Mutations in a nanobody against the Paenibacillus protease Prp

The target is the ribosomal processing cysteine protease Prp from Paenibacillus.

Target sequence: MITVTFVRSAANRRIVSFAVSGHADYAKRGRDIVCAGVSAVTVGTVNAIEAVAGVALPASMRDGWVQSDIPTQADPSVDERVQLLLEGMAVMIDTIQQSYGKYVAIQEQLVE

Starting nanobody, numbered sequentially along the chain: EVQLVESGGGLVQAGGSLRLSCVASGITIGNEFMAWYRQPPGNERDWVATIFYGATDYADSVKGRFTVSRDNAKNTLYLQMNSLEPEDTATYYCWDFKNDIWGQGTLVTVSS

Folding the sequences together gives this model.
């Protein structure tokens, strides 16, 4: 089961942090299309945020596991671009989950 | 220096309960992505549970029996283990994902 957790502000629903954890309880290494897809989306989004929005997230990545806080940007237009890319990531993860629902769990946490 | 120290292991009969503690120093565990792993004798380290903000996840073999939690005032991660089975016999480790730091482990032996 791959678990993707989005942490959002209760006040305005901005994404403030996320984590992805993967477990090899169903798939063989190198043949796990679901793990590859989730990794491509999450790592690709972190890299896109840096390349396109100019923001280097404080991400930690290890063996397909990912965690990052999403610091609020001083420039609101930059912050909006970061959030747009993260909302895109959320949609892409949801799309994978709809096709592979036994292998992907999506969790949401709200913070004050 | 970042350090994780597990405690609370011991010998317990099947059906019993134990609570493991993992005290962190050098970091604030707060909302960080942390996990419990276990290494059964002669086997590889297996994932048990994760916690990230208020979100938790469990291996199927422990779901409903084990509960991960934390007390940020004590900078401590917990694993409550109920309805213990001999197959739960292992050295239990806590892990901080961000810093890739492991504790030294605490041994749990479940006798039938």
């Amino acid at each position: 089961m791959i678990t993707v957790t989005f942490v959002r502000s209760a006040a305005n629903r901005r994404i403030v942090s996320f984590a992805v954890s993967g477990h090899a309880d169903y798939a063989k290494r190198g043949r796990d299309i679901v793990c590859a897809g989730v990794s491509a989306v999450t790592v690709g989004t972190v890299n896109a945020i840096e390349a396109v929005a100019g923001v280097a997230l404080p991400a930690s990545m290890r063996d397909g596991w990912v965690q990052s806080d999403i610091p609020t940007q001083a420039d609101p237009s930059v912050d909006e671009r970061v959030q747009l890319l993260l909302e895109g990531m959320a949609v892409m993860i949801d799309t994978i989950q709809q096709s592979y629902g036994k292998y992907v769990a999506i969790q949401e946490q709200l913070v004050e | 220096e970042v350090q994780l120290v597990e405690s609370g292991g011991g010998l317990v009969q099947a059906g019993g309960s134990l609570r493991l503690s993992c005290v962190a120093s050098g970091i604030t565990i707060g909302n960080e992505f942390m996990a419990w792993y276990r290494q059964p004798p002669g086997n590889e380290r297996d994932w048990v549970a994760t916690i990230f903000y208020g979100a938790t996840d469990y291996a199927d073999s422990v779901k409903g029996r084990f509960t991960v939690s934390r007390d940020n005032a004590k900078n401590t991660l917990y694993l409550q283990m109920n309805s213990l089975e001999p197959e739960d016999t292992a050295t239990y480790y806590c892990w901080d994902f961000k810093n890739d730091i492991w504790g030294q482990g605490t041994l749990v032996t479940v006798s039938s």

Every structure and every verdict on binding below was computed, and none was measured in an experiment.

1. The first mutant carried F97P, in CDR3 of the nanobody. The entry for F97P was favorable for binding, by prediction, and the mutant became the incumbent. In the starting design, the binder's Phe97 lay against target residues Ser60, Arg62, Trp65, Val66 and Gln67, and its backbone hydrogen-bonded to Arg62. Pro97 kept that backbone bond but touched only Trp65 with its side chain. Elsewhere, binder Phe33 lost its packing on Gln67, Trp95 lost Trp65, and Glu32 came close to target Asp69, which has the same charge. These contacts do not explain the gain.

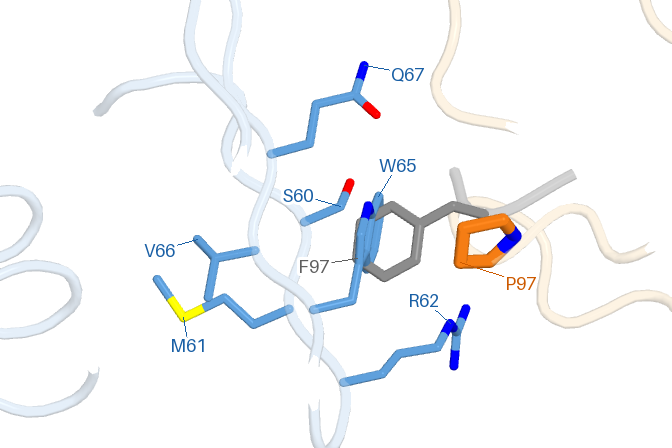
Close-up of F97P, with the old side chain in gray, the new one in orange and target residues Ser60, Met61, Arg62, Trp65, Val66 and Gln67 in blue. The close-ups each come from a single predicted structure, whose polar contacts are dashed; the text follows the consensus of the predictions, so the two can differ.

2. The next mutant paired F52L with G54A, both in CDR2. In this model, the pair appeared to leave the binder far worse at binding the target, so the incumbent stayed. The incumbent's Phe52 packed against target Thr5, Val7, Phe18, Ala19 and Gln67, while the backbone of Gly54 hydrogen-bonded to Gln109. The model could not place either new residue with confidence. Leucine is greasy but lacks an aromatic ring, which may have mattered on this mostly nonpolar patch. The share owed to each mutation is unknown.

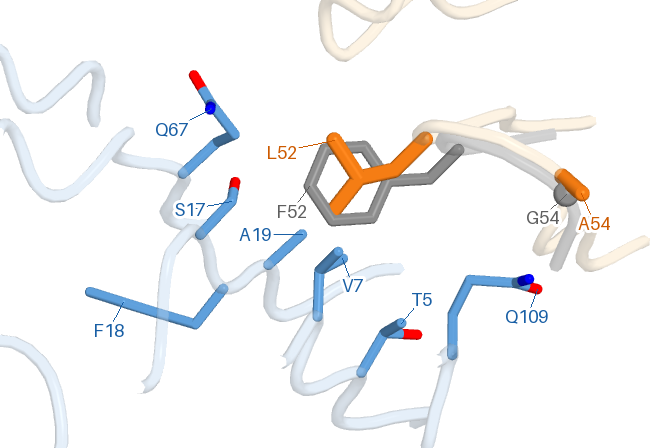
Close-up of F52L and G54A, with target residues Thr5, Val7, Ser17, Phe18, Ala19, Gln67 and Gln109.

3. E32T changed a single CDR1 residue. Here was the call for E32T: predicted binding was flat, and the mutation was not carried forward. The incumbent's Glu32 hydrogen-bonded to target Gln67 but also sat near the like-charged Asp69. Thr32 only grazed Gln67, and the backbone hydrogen bond from binder Gly54 to target Gln109 disappeared. One plausible reading is that removing the charge repulsion offset the lost hydrogen bonds.

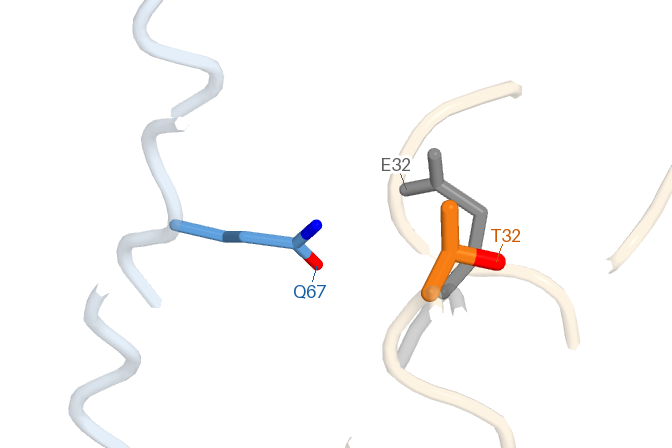
Close-up of E32T, with target residue Gln67.

4. Y53S and G54T were made together in CDR2. Their entry was strongly unfavorable for binding, by prediction, and the incumbent was kept. Tyr53 had covered target Val7, Ser17 and Val111, next to the backbone hydrogen bond from Gly54 to Gln109. Neither Ser53 nor Thr54 could be placed reliably. Serine is small and polar, so it probably could not replace the tyrosine ring over the two valines. The effect of G54T cannot be separated from that loss.

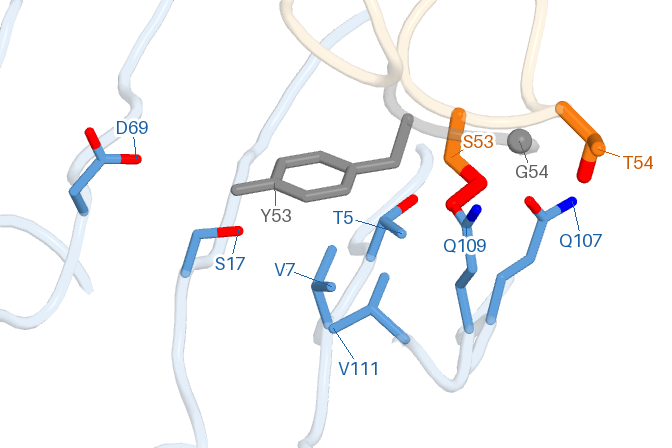
Close-up of Y53S and G54T, with target residues Thr5, Val7, Ser17, Asp69, Gln107, Gln109 and Val111.

5. This mutant joined F52H in CDR2 to D100R in CDR3. In this model, the two mutations appeared to leave the binder far worse at binding the target, and the incumbent did not change. Phe52 packed on Thr5, Val7, Phe18, Ala19 and Gln67 of the target, while Asp100 formed a salt bridge with target Arg62. The new side chains had no dependable position. D100R would set a positive charge against the positive Arg62, a likely source of repulsion, but F52H may have contributed as much.

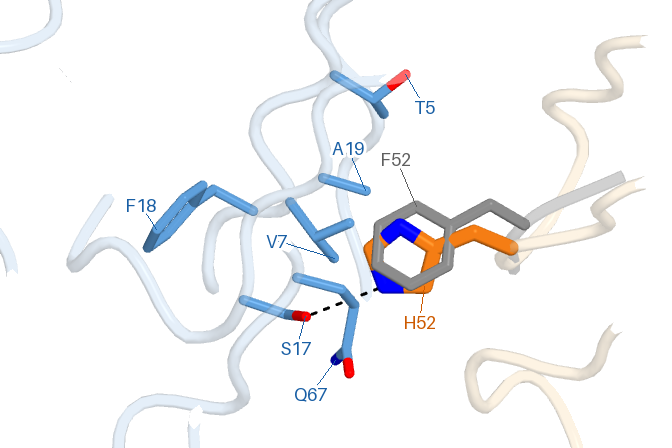
Close-up of F52H, with target residues Thr5, Val7, Ser17, Phe18, Ala19 and Gln67.

6. P97A altered the CDR3 position changed in the first mutant. Here was the call for P97A: predicted binding was sharply down, and Pro97 remained in the incumbent. Ala97 kept both contacts of the proline, the backbone hydrogen bond to target Arg62 and the packing on Trp65. The model even moved binder Glu32 away from the like-charged Asp69, which might have been expected to help. The listed contacts therefore give no reason for the fall.

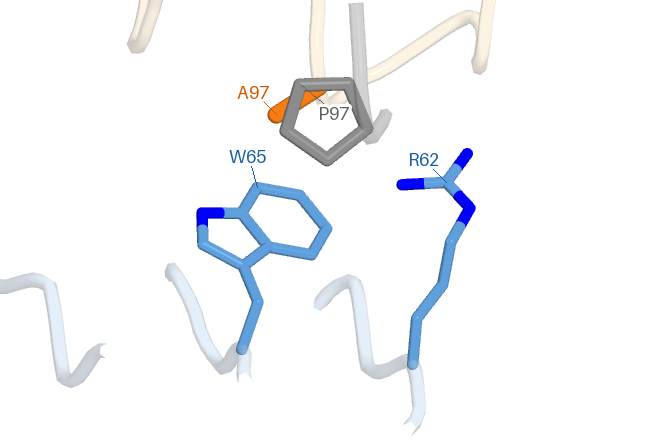
Close-up of P97A, with target residues Arg62 and Trp65.

7. F52A in CDR2 was combined with K98R in CDR3. The entry for the pair was strongly unfavorable for binding, by prediction, leaving the incumbent as it was. Phe52 had its usual packing on Thr5, Val7, Phe18, Ala19 and Gln67, and Lys98 packed on target Trp65 while its backbone hydrogen-bonded to Arg62. Neither replacement settled into a trustworthy position. Alanine is far smaller than phenylalanine, so lost packing at position 52 is a reasonable suspicion. K98R preserves the positive charge, but its own effect was not isolated.

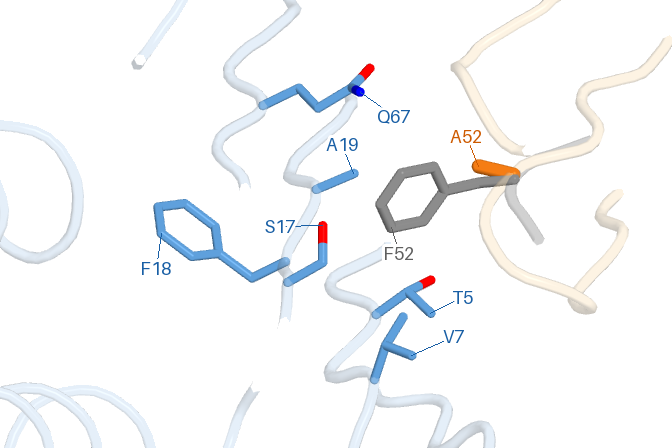
Close-up of F52A, laid onto the earlier design's pose, with target residues Thr5, Val7, Ser17, Phe18, Ala19 and Gln67.

8. F33K in CDR1 and F52Y in CDR2 came together. In this model, they appeared to leave the binder far worse at binding the target, and neither was carried forward. The incumbent's Phe33 packed on target Ser21 and Trp65, with a backbone hydrogen bond to Gln67, while Phe52 packed on Thr5, Val7, Phe18, Ala19 and Gln67. Confidence in the new pose was lacking at both positions. F33K puts a charge where a nonpolar ring had met Trp65, a probable penalty. F52Y keeps the ring and adds a hydroxyl, and its separate cost is unknown.

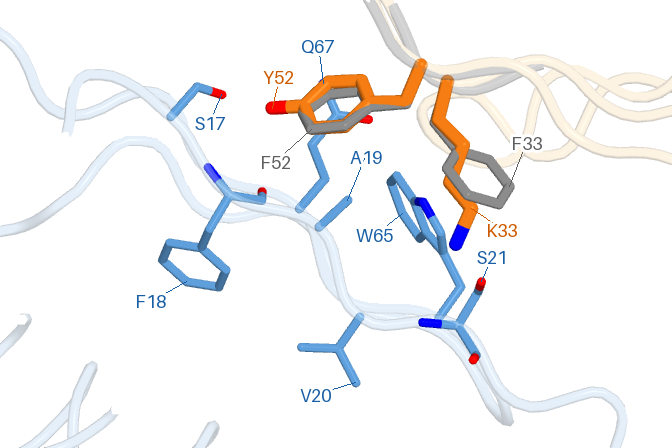
Close-up of F52Y and F33K, laid onto the earlier design's pose, with target residues Ser17, Phe18, Ala19, Val20, Ser21, Trp65 and Gln67.

9. F33L in CDR1 was made with P97F in CDR3. Here was the call for the pair: predicted binding was up, and this mutant became the new incumbent. Leu33 packed on target Trp65 and Gln67. Phe97 regained a broad contact with Ser60, Met61, Arg62, Trp65, Val66 and Gln67, plus its backbone hydrogen bond to Arg62. Binder Thr50 and Trp95 also reached Trp65, though the Lys98 backbone bond to Arg62 was lost. Because P97F restored the original residue, the mutant differed from the starting design only by F33L. The smaller leucine may suit this crowded site better than phenylalanine when Phe97 is present.

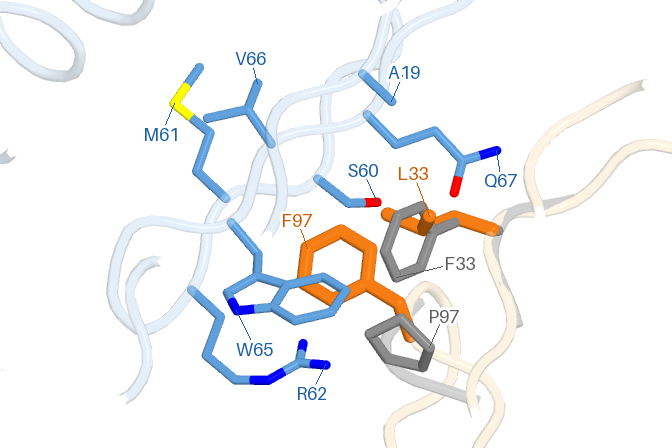
Close-up of P97F and F33L, with target residues Ala19, Ser60, Met61, Arg62, Trp65, Val66 and Gln67.

10. A55G removed a methyl group in CDR2. The entry for A55G was strongly unfavorable for binding, by prediction, so Ala55 stayed in the incumbent. Ala55 had packed on target Gln109, whereas Gly55 made only marginal contact with Val7 and Gln109. The losses spread: binder Glu32 no longer hydrogen-bonded to Gln67, and Tyr53 gave up its packing on Val7 and Val111. Glycine has no side chain to fill the space, which may account for part of the drop.

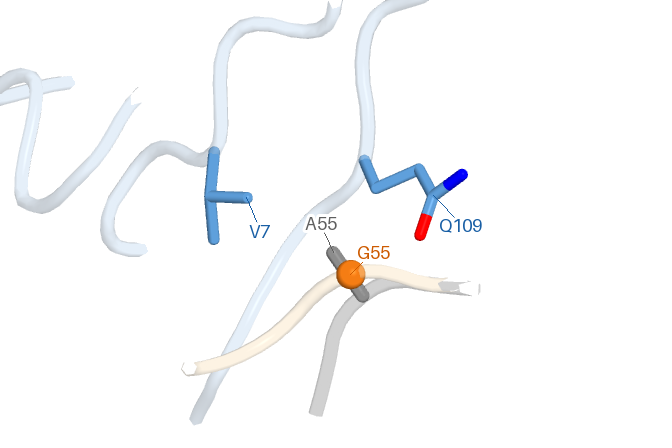
Close-up of A55G, with the old binder laid onto the new pose and target residues Val7 and Gln109.

11. T50R and F52T were paired in CDR2. In this model, they appeared to leave the binder far worse at binding the target, and the incumbent was retained. Arg50 kept the threonine's packing on Trp65 and added hydrogen bonds to target Thr5, Ser21 and Gln107. Binder Trp47 also met Trp65, and Tyr53 hydrogen-bonded to Asp69. Against this, Thr52 kept only Thr5 from the broad phenylalanine contact, Glu32 lost its bond to Gln67, and Ala55 left Gln109. The new polar contacts probably did not repay the lost nonpolar packing, although the pair was not separated.

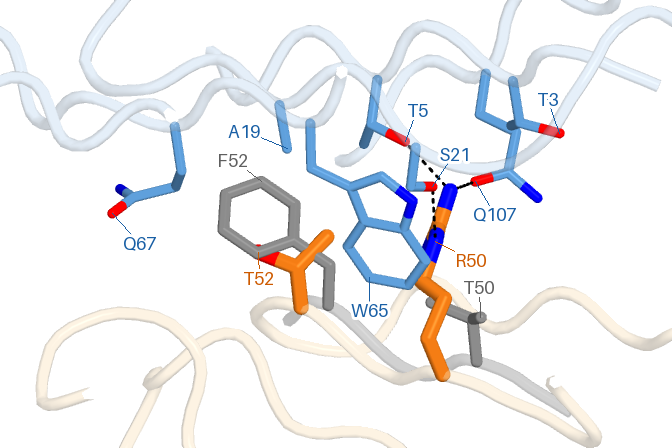
Close-up of F52T and T50R, with target residues Thr3, Thr5, Ala19, Ser21, Trp65, Gln67 and Gln107.

12. Y53Q stood alone in CDR2. Here was the call for Y53Q: predicted binding was down, and Tyr53 was kept. The tyrosine packed on target Val7, Ser17 and Val111. Gln53 still touched both valines but missed Ser17, and the nearby Gly54 backbone hydrogen bond to Gln109 was lost. Glutamine is polar and has no ring, so it is probably a poorer cover for the valines.

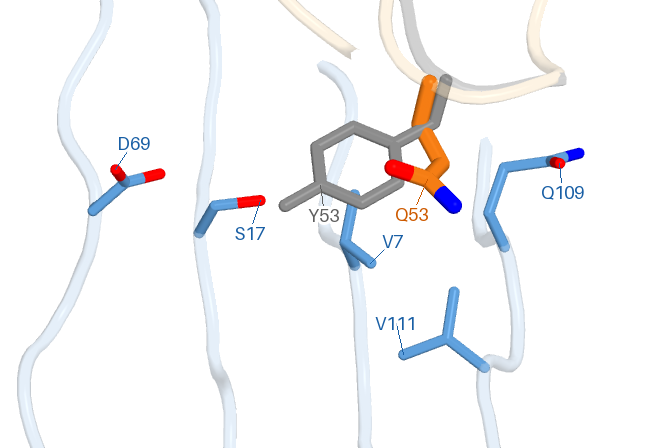
Close-up of Y53Q, with target residues Val7, Ser17, Asp69, Gln109 and Val111.

13. F97I and D100S were both in CDR3. The entry for the pair was unfavorable for binding, by prediction, and the incumbent stood. Ile97 held on to target Arg62 and Trp65 but lost Ser60, Met61, Val66, Gln67 and the backbone hydrogen bond to Arg62. Ser100 still packed on Arg62 and hydrogen-bonded to it, but the salt bridge of Asp100 was gone. Binder Ala35 and Trp47 gained contact with Trp65, and Trp95 with Arg62. Loss of the negative charge opposite Arg62 is one likely cost, but F97I is an equally open suspect.

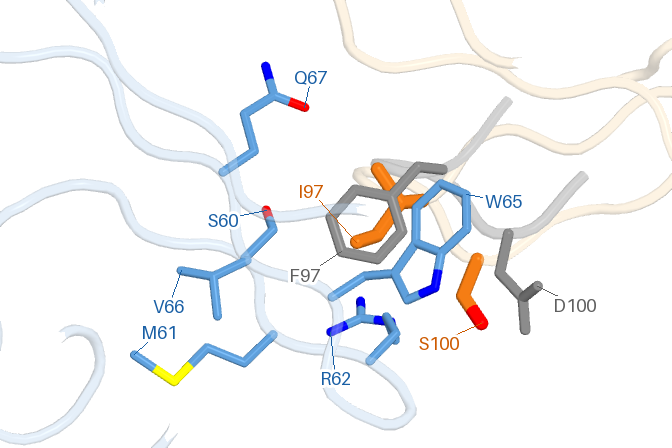
Close-up of F97I and D100S, with target residues Ser60, Met61, Arg62, Trp65, Val66 and Gln67.

14. L33W in CDR1 was joined to K98R in CDR3. In this model, the pair appeared to leave the binder far worse at binding the target, and neither mutation was adopted. Trp33 touched more of the target than Leu33 had, packing on Val20, Ser21, Trp65 and Gln67 and adding a backbone hydrogen bond to Gln67. Arg98 hydrogen-bonded to Ser60. Yet binder Thr50 left Trp65, and the hydrogen bonds from the Thr56 backbone to Gln107 and from Asp57 to Thr3 vanished. The bulk of tryptophan may have pushed CDR2 out of place, though K98R could have played a part.

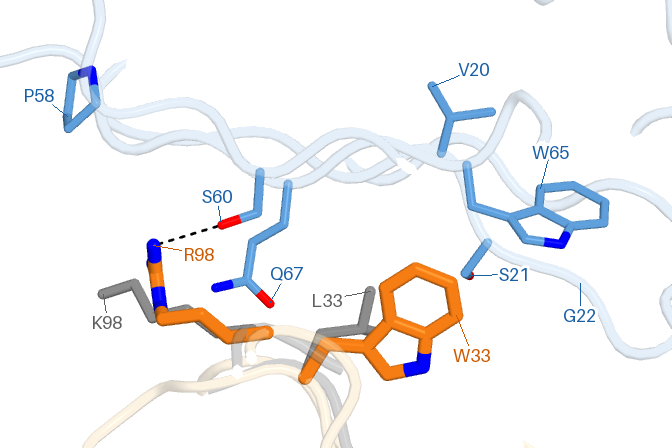
Close-up of L33W and K98R, with target residues Val20, Ser21, Gly22, Pro58, Ser60, Trp65 and Gln67.

15. L33W was then combined with D57T in CDR2. Here was the call for the pair: predicted binding was sharply down, and the incumbent again remained. Trp33 packed on target Ala19, Val20, Ser21, Trp65 and Gln67, a wider footprint than that of leucine. Thr57 made only faint contact with Thr3 and Gln107, in place of the Asp57 hydrogen bond to Thr3. The Glu32 bond to Gln67, the Thr50 packing on Trp65 and the Phe97 contact with Met61 were also lost. Excess size at position 33 is again a plausible cause, but D57T cannot be cleared.

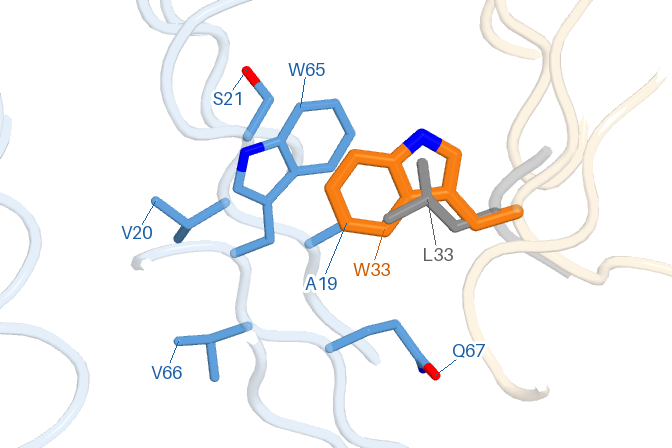
Close-up of L33W, with target residues Ala19, Val20, Ser21, Trp65, Val66 and Gln67.

16. G30S added a small polar side chain in CDR1. The entry for G30S was neutral for binding, by prediction, and the incumbent kept Gly30. Neither Gly30 nor Ser30 made a lasting contact with the target. A small change away from the interface would be expected to matter little.

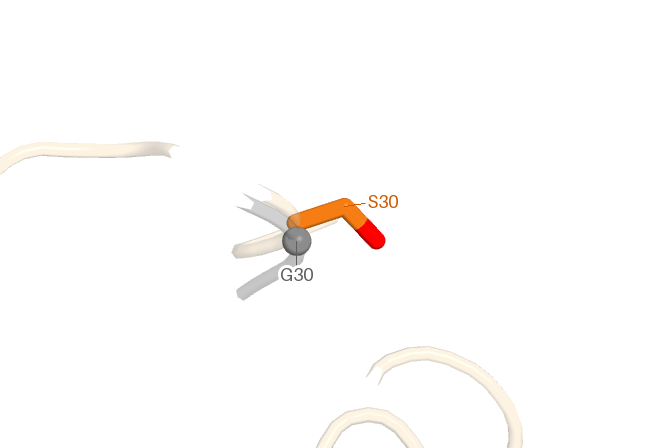
Close-up of G30S, with no target residue close enough to be drawn.

17. E32H and L33F were neighboring mutations in CDR1. In this model, they appeared to leave the binder worse at binding the target, and the incumbent was unchanged. His32 had no stable contact, so the Glu32 hydrogen bond to target Gln67 was lost. Phe33 packed on Ala19, Val20, Ser21, Trp65 and Gln67, more widely than Leu33. L33F undid the one difference from the starting design, and the larger ring again seems a poorer fit here. How much E32H added is unclear.

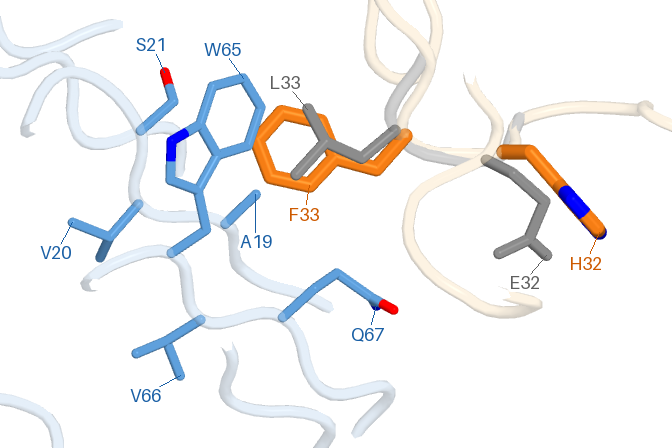
Close-up of L33F and E32H, with target residues Ala19, Val20, Ser21, Trp65, Val66 and Gln67.

The best design overall was the ninth mutant, predicted to bind far better than the starting nanobody. Its only net change is F33L.

Final sequence: EVQLVESGGGLVQAGGSLRLSCVASGITIGNELMAWYRQPPGNERDWVATIFYGATDYADSVKGRFTVSRDNAKNTLYLQMNSLEPEDTATYYCWDFKNDIWGQGTLVTVSS

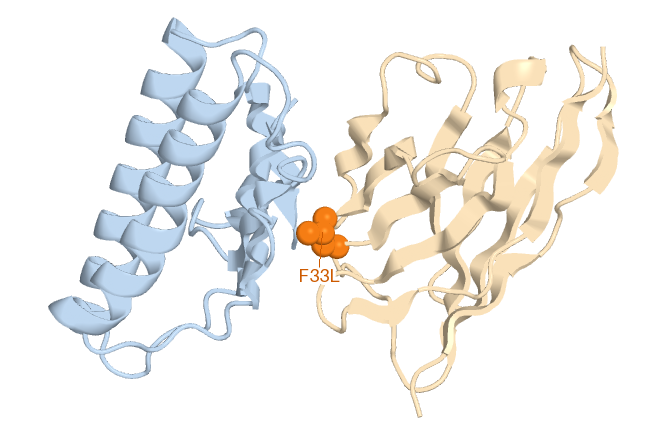
The whole final complex, with the target in pale blue, the binder in pale orange and the side chain that differs from the start, Leu33, as orange spheres.

What this target wants from a binder

The predictions favor a medium-sized, nonpolar side chain at binder position 33, facing target Trp65 and Gln67. Leucine outranked phenylalanine when Phe97 was present. Tryptophan and lysine appeared only in mutants that fell sharply, always with a second mutation.

In CDR2, they favor keeping Phe52 on the patch formed by Thr5, Val7, Phe18, Ala19 and Gln67. Leucine, histidine, alanine, tyrosine and threonine all came with large predicted losses, though never alone. Tyr53 is best left as an aromatic cover for Val7 and Val111, and Ala55 should not be trimmed to glycine. Gly54 and Asp57 look worth keeping, on weaker evidence, since they changed only alongside other residues.

In CDR3, Phe97 works well beside Leu33, while proline helped beside Phe33 and alanine in its place did not. A negative charge at position 100 suits target Arg62. A positive one there is best avoided, although both changes at that position were made in pairs. Glu32 tolerated threonine, and position 30 appears free to vary.

Finally, more contact did not reliably mean a better prediction. Tryptophan at 33 and arginine at 50 both gained contacts in mutants that ranked far worse, so a new contact is best weighed against the packing it may disturb.